Target: a phage regulatory CII family protein from Pseudodesulfovibrio, possibly a single domain of it.

Target sequence: MSTPSLTEIVRDMVLNSGVPAKAVATEIRKPYTTLLRELNPDDDGCKLGVDLLGPIMKTCGNVAPLRFLASAMEYRIVPMQNVEPDKSTLADELLDDLPALAAYHKSMLDGENLEVVNRKMHQAIIELEENFVMYRRDYMKMAG

Starting nanobody (VHH), numbered sequentially along the chain: EVQLVESGGGLVQAGGSLRLSCVASGITIKDGSLAWYRQPPGNERDWVATITQFVRLSADSVKGRFTVSRDNAKNTLYLQMNSLEPEDTATYYCWDYKNKIWGQGTLVTVSS

Modelled complex:
Amino acid sequence: MSTPSLTEIVRDMVLNSGVPAKAVATEIRKPYTTLLRELNPDDDGCKLGVDLLGPIMKTCGNVAPLRFLASAMEYRIVPMQNVEPDKSTLADELLDDLPALAAYHKSMLDGENLEVVNRKMHQAIIELEENFVMYRRDYMKMAG
Amino acid sequence: EVQLVESGGGLVQAGGSLRLSCVASGITIKDGSLAWYRQPPGNERDWVATITQFVRLSADSVKGRFTVSRDNAKNTLYLQMNSLEPEDTATYYCWDYKNKIWGQGTLVTVSS
Repeated sequence: MSTPSLTEIVRDMVLNSGVPAKAVATEIRKPYTTLLRELNPDDDGCKLGVDLLGPIMKTCGNVAPLRFLASAMEYRIVPMQNVEPDKSTLADELLDDLPALAAYHKSMLDGENLEVVNRKMHQAIIELEENFVMYRRDYMKMAG
Repeated sequence: EVQLVESGGGLVQAGGSLRLSCVASGITIKDGSLAWYRQPPGNERDWVATITQFVRLSADSVKGRFTVSRDNAKNTLYLQMNSLEPEDTATYYCWDYKNKIWGQGTLVTVSS
């Protein structure tokens, strides 16, 4: 099983999104046939410009290329603007952390495999981000 | 589990308007990529419009007449169809990119 290239990840995203590839090409103001050549990983002479990566992800509504790069660099990405808190108050949201954090700690004490532990760690991080999103929202209302 | 349920289809005269709804359950549509497709009688499904968290896009054949939108509080995707033509007659489907799930469809018939 081979590791896909960034070009393959972007091609997969463009070809399998809810937006037809021709519409993606139009949105980024690039000829469709040129886009297809630039997304062909076997075409050494025709490459997608790096400045187009963001616009293509936005159009497709998908950050798979960003996730691929972060993983390759041993980083993690967390959505900042699209995290929706589960609760209506900050106090309730802070209480959501305890079960997620406990599950993460218990998975390590129980000796679960790395994939399971990593997934629980990621869930705990999402809960913490939800806390900050709600705190910022409440802070901004007080400032207005 | 995850379901998409379309409604709002029906019979309408050419030049008229309809608004289709797609209610999602089991997922939150706020940050998703969701689309409308249509299948004219005896033909394949054609893309109509897509909404992502950043953009709204429509097929050239409906641009200026159809508008995709969503109401996050109601977890509902909409398709506002204006200036309907008989060629718009089709079963309209809601589609969710993340889960690869279709709705059941709602029939729109445009009479002349």

Nothing here is measured in the lab: the structures are computed, and each outcome reflects how a structure prediction model rates the interface.

## Variant 1: V55K

V55K, in the binder's CDR2, ranks higher than the starting design. The start cannot be placed reliably on the target, whereas the variant has a pose in which K55 forms a salt bridge with target E27 and rests against target K58. A charge pair that valine cannot offer probably helps anchor the loop. This variant becomes the reference, the best design so far and the base for further substitutions.

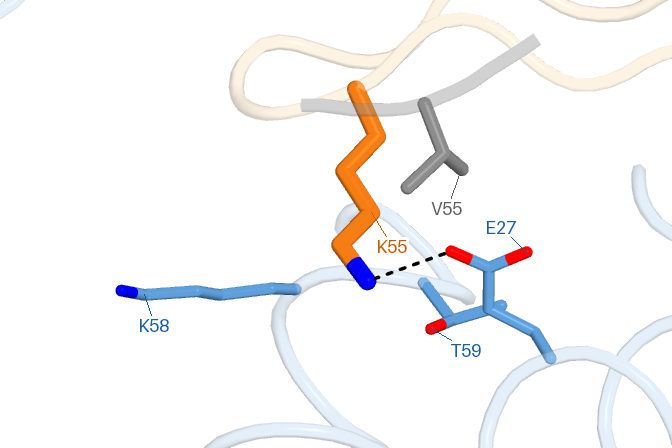
V55K beside target E27, K58 and T59, with the old side chain gray, the new one orange and target residues blue. Throughout, dashed lines are the polar contacts of just the one model drawn; only those that persist from model to model count as bonds in the text.

## Variant 2: Y97W

With Y97W in CDR3, the ranking is essentially unchanged. Like tyrosine, tryptophan hydrogen bonds to the backbone of target N16 and lies against target N16, S17 and G18. The larger ring finds no new partner, and the reference keeps Y97.

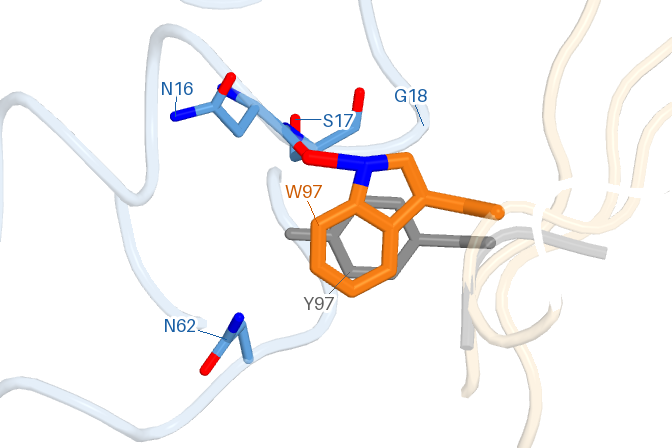
Y97W with target N16, S17, G18 and N62.

## Variant 3: K30G

The CDR1 substitution K30G ranks level with the reference. K30 only grazes target E84, and glycine has no consistent contact with the target. The lysine seems to contribute little in this pose, but removing it gains nothing, so it stays.

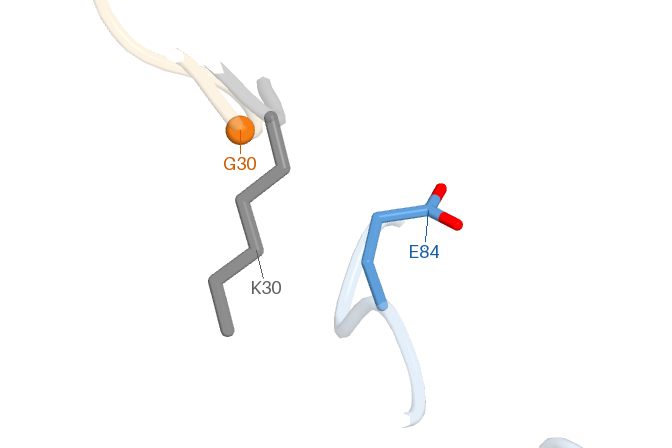
K30G near target E84.

## Variant 4: L57R

L57R, in CDR2, ranks far lower. In the reference, L57 sits against target V19, E27 and T59; with arginine there, the model no longer settles on a pose. Although a glutamate is nearby, this spot probably favors compact nonpolar packing over a long, charged side chain. L57 is retained.

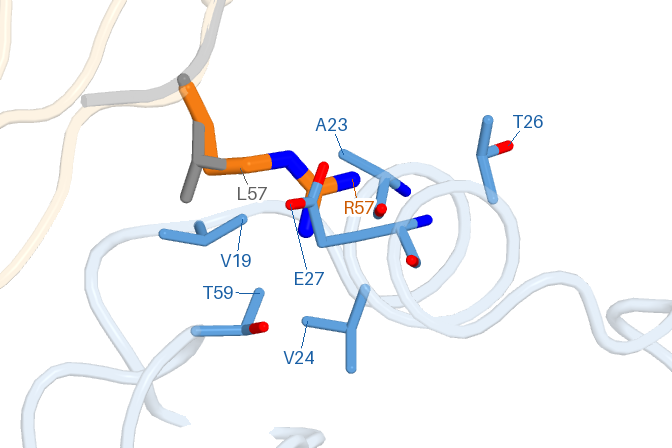
L57R laid onto the reference pose, with target V19, A23, V24, T26, E27 and T59.

## Variant 5: Y97K

Y97K makes no real difference to the ranking. Lysine still covers target N16, S17 and G18 but lacks tyrosine's hydrogen bond to the N16 backbone. Neither the ring nor that bond appears essential, and the reference stands.

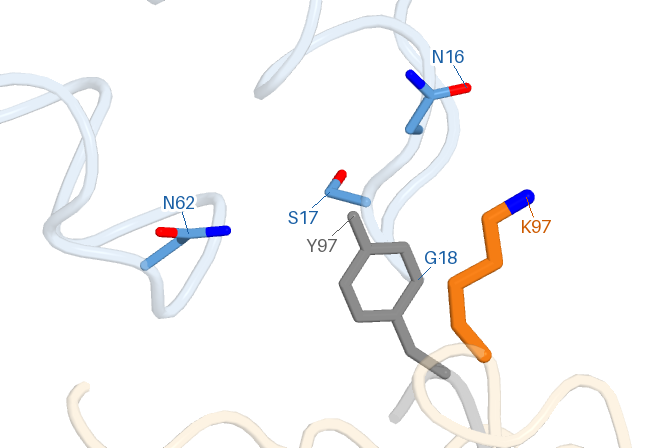
Y97K with target N16, S17, G18 and N62.

## Variant 6: F54Y

The CDR2 variant F54Y ranks about the same as the reference. F54 packs against target K58, G61 and V63, while tyrosine keeps only the K58 contact. The added hydroxyl is tolerated without any visible benefit, so F54 remains.

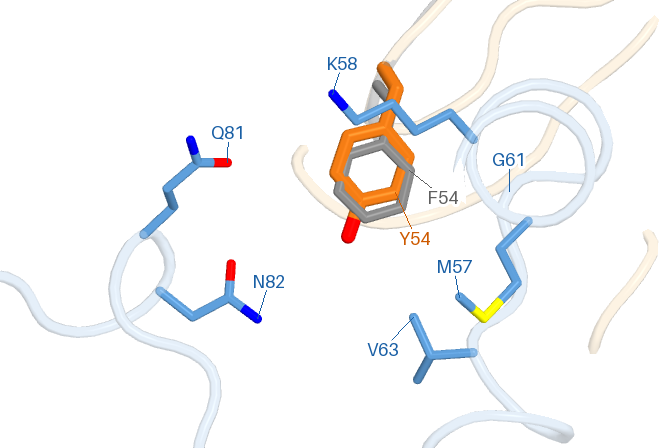
F54Y with target M57, K58, G61, V63, Q81 and N82.

## Variant 7: Y97N

Y97N ranks higher and becomes the reference, alongside K55. Asparagine preserves the hydrogen bond to the backbone of target N16 and the contacts with target S17 and G18, but no longer packs against N16. No new contact explains the gain. A small polar side chain may simply fit this target loop more comfortably than the larger tyrosine, tryptophan or lysine.

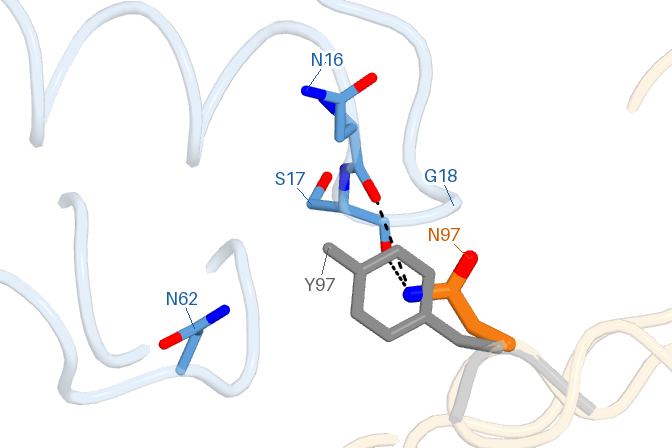
Y97N with target N16, S17, G18 and N62.

## Variant 8: K30Y, T52I, F54Y, L57S

Together, K30Y in CDR1 and T52I, F54Y and L57S in CDR2 rank far lower. No reliable pose remains. In the reference, binder K30 and T52 hydrogen bond to the backbones of target E84 and K58, respectively, while F54 and L57 supply packing.

Isoleucine removes the hydroxyl at 52, and serine removes most of the nonpolar surface at 57. Either could hurt, and F54Y was harmless alone on an earlier reference, but the cause cannot be assigned. All four are dropped.

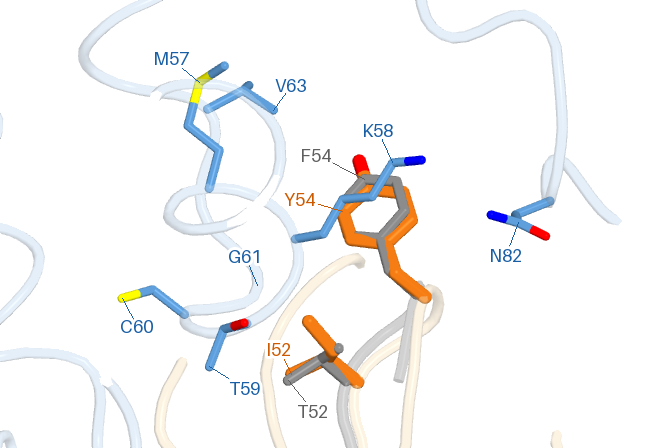
F54Y and T52I laid onto the reference pose, with target M57, K58, T59, C60, G61, V63 and N82.

## Variant 9: F54L

F54L ranks lower and is not kept. Leucine touches target K58 and N82 rather than K58, G61 and V63. Binder S33 gains a hydrogen bond to the backbone of target S17, but binder T52 loses its bond to the target K58 backbone, and binder L57 leaves target T59.

Tyrosine also gives up G61 and V63 without penalty, so those contacts alone do not account for the drop. An aromatic ring at 54 may help hold the rest of CDR2 in place.

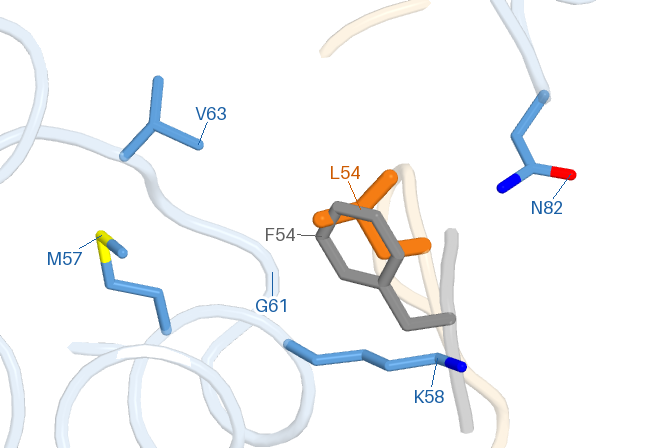
F54L with target M57, K58, G61, V63 and N82.

## Variant 10: N97S

The ranking holds steady with N97S. Serine stays against target S17 and hydrogen bonds to the backbone of target G18 instead of N16. This fits the idea that a small polar residue suits the loop, whichever backbone group it reaches. N97 remains in the reference.

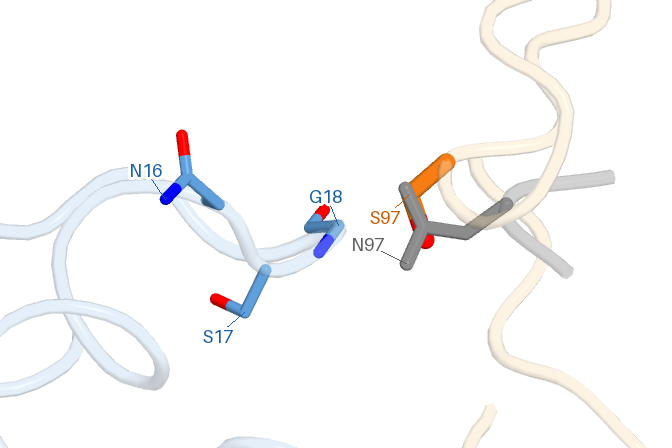
N97S with target N16, S17 and G18.

## Variant 11: T50S

T50S, in CDR2, ranks neither higher nor lower. Threonine packs against target V19, whereas serine, a methyl group smaller, only brushes target G18 and V19. A hydrogen bond between binder N72 and target E84 also disappears. Neither loss seems to matter much, and T50 stays.

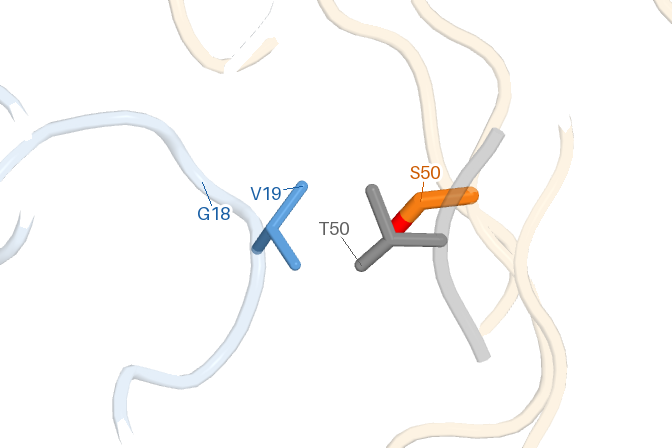
T50S with target G18 and V19.

## Variant 12: S33D, T52F, K55R, W95Y

Combining S33D in CDR1, T52F and K55R in CDR2, and W95Y in CDR3 gives a variant that ranks far lower. It has no dependable pose. In the reference, binder S33 and W95 only skim target C60 and G18, respectively, while T52 bonds to the target K58 backbone and K55 pairs with target E27.

Arginine keeps the positive charge, but phenylalanine is bulky and has no side-chain group to replace threonine's hydroxyl. That makes T52F a plausible suspect, though it is not tested alone. The reference is unchanged.

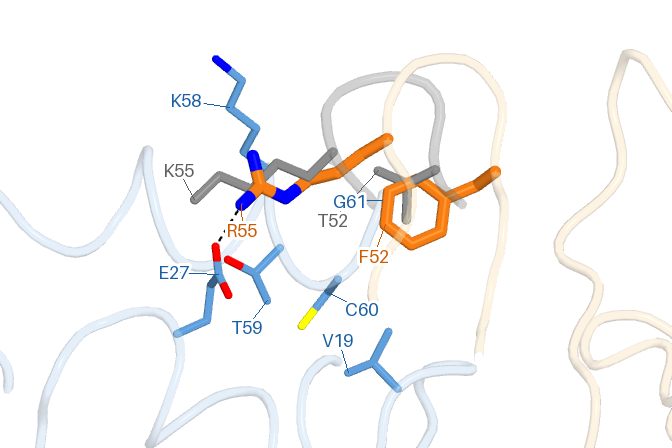
T52F and K55R with target V19, E27, K58, T59, C60 and G61.

## Variant 13: L57N

Compared with the reference, L57N ranks lower. Leucine packs against target E27 and T59, while asparagine makes only glancing contact with these and with target V19. Binder K55 picks up target T59, and binder N72 loses its hydrogen bond to target E84. Taken with L57R, this suggests that the position needs nonpolar character, since an amide of similar size does not stand in for leucine. L57 stays.

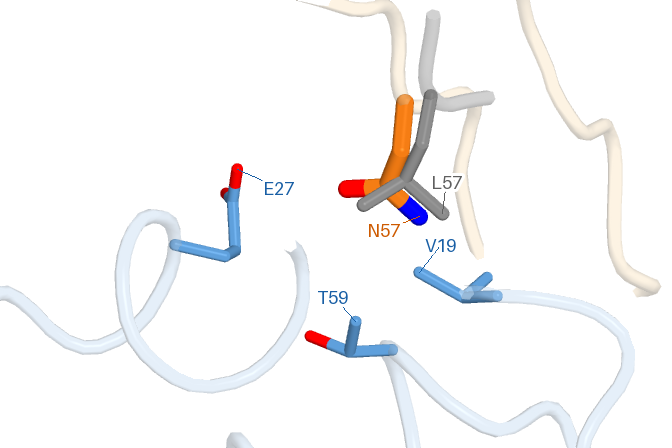
L57N with target V19, E27 and T59.

## Variant 14: T52N

T52N ranks higher. Threonine hydrogen bonds to the backbone of target K58 and touches target G61. Asparagine keeps both interactions and also bonds to the backbone of target T59. Its longer amide side chain probably reaches the end of this target helix better than a hydroxyl does. N52 joins K55 and N97 in the reference.

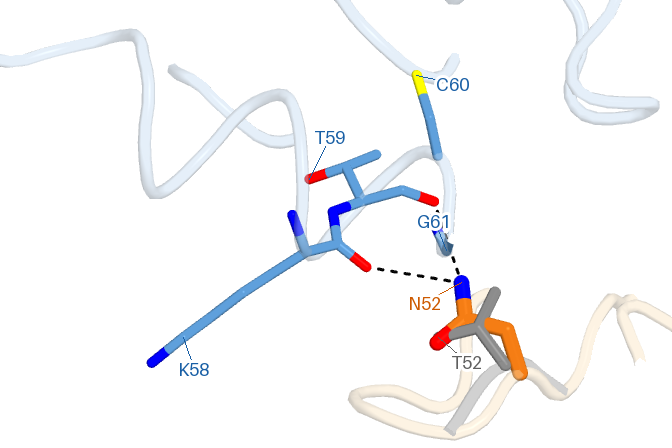
T52N with target K58, T59, C60 and G61.

## Variant 15: S33V, R56T, L57V, S58Y

S33V in CDR1, combined with R56T, L57V and S58Y in CDR2, ranks higher, and all four are carried forward. Binder V57 keeps leucine's packing against target V19 and E27 but not T59. Position 33 only grazes target S17, and positions 56 and 58 have no lasting target contact, before or after.

Elsewhere, binder T50 gains packing and a backbone hydrogen bond with target G18, and binder K55 gains packing against target E27. Binder Y37 and N97 lose hydrogen bonds to the backbones of target G18 and S17, respectively. The interface may be settling a little differently, but no single substitution can be credited.

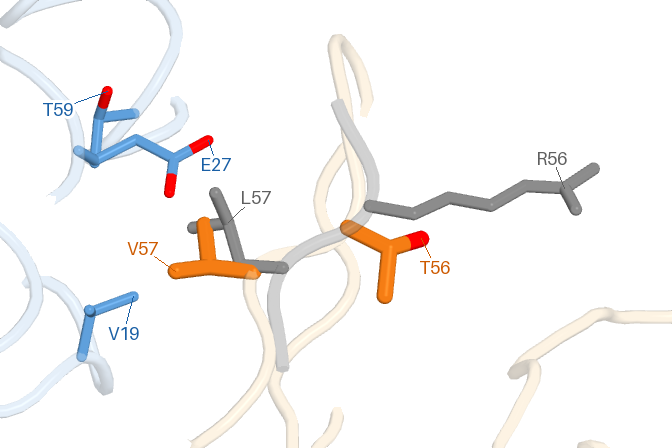
L57V and R56T with target V19, E27 and T59.

## What the predictions favor

Variant 15 is the best design overall, carrying S33V, T52N, K55 from V55K, R56T, L57V, S58Y and Y97N. It ranks far higher than the start, with a moderately confident predicted interface.

Final sequence: EVQLVESGGGLVQAGGSLRLSCVASGITIKDGVLAWYRQPPGNERDWVATINQFKTVYADSVKGRFTVSRDNAKNTLYLQMNSLEPEDTATYYCWDNKNKIWGQGTLVTVSS

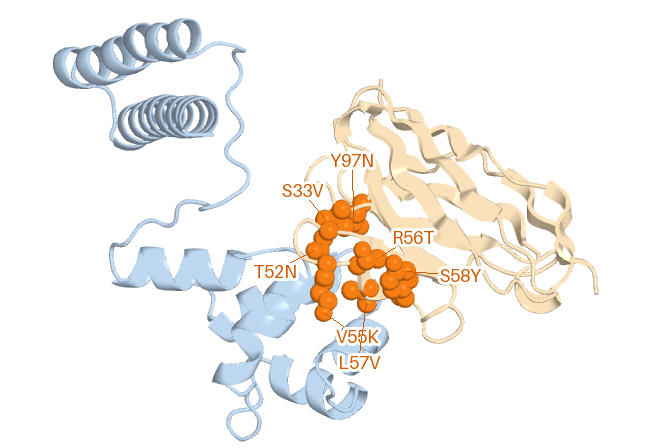
The whole final complex, with the target pale blue, the binder pale orange and side chains that differ from the start as orange spheres.

CDR2 carries most of the modelled interface. The predictions favor lysine at binder position 55 to pair with target E27, and asparagine at 52 to hydrogen bond to the backbone of target K58 and T59. They also favor an aromatic ring at 54 against target K58, and a nonpolar leucine or valine at 57 near target V19 and E27.

Along target N16 to G18, a small polar residue at binder 97, asparagine or serine, does best. Binder T50 contacts target G18 and V19, and framework W47, which is never varied, covers target V19, P20 and A23. Binder K30 forms a salt bridge with target E84 in the final model, although it was dispensable earlier.

The substitutions to avoid are arginine or asparagine at binder 57 and leucine at 54. Serine at 57 and nonpolar side chains at 52 are also suspect, but that evidence comes only from variants with several changes at once.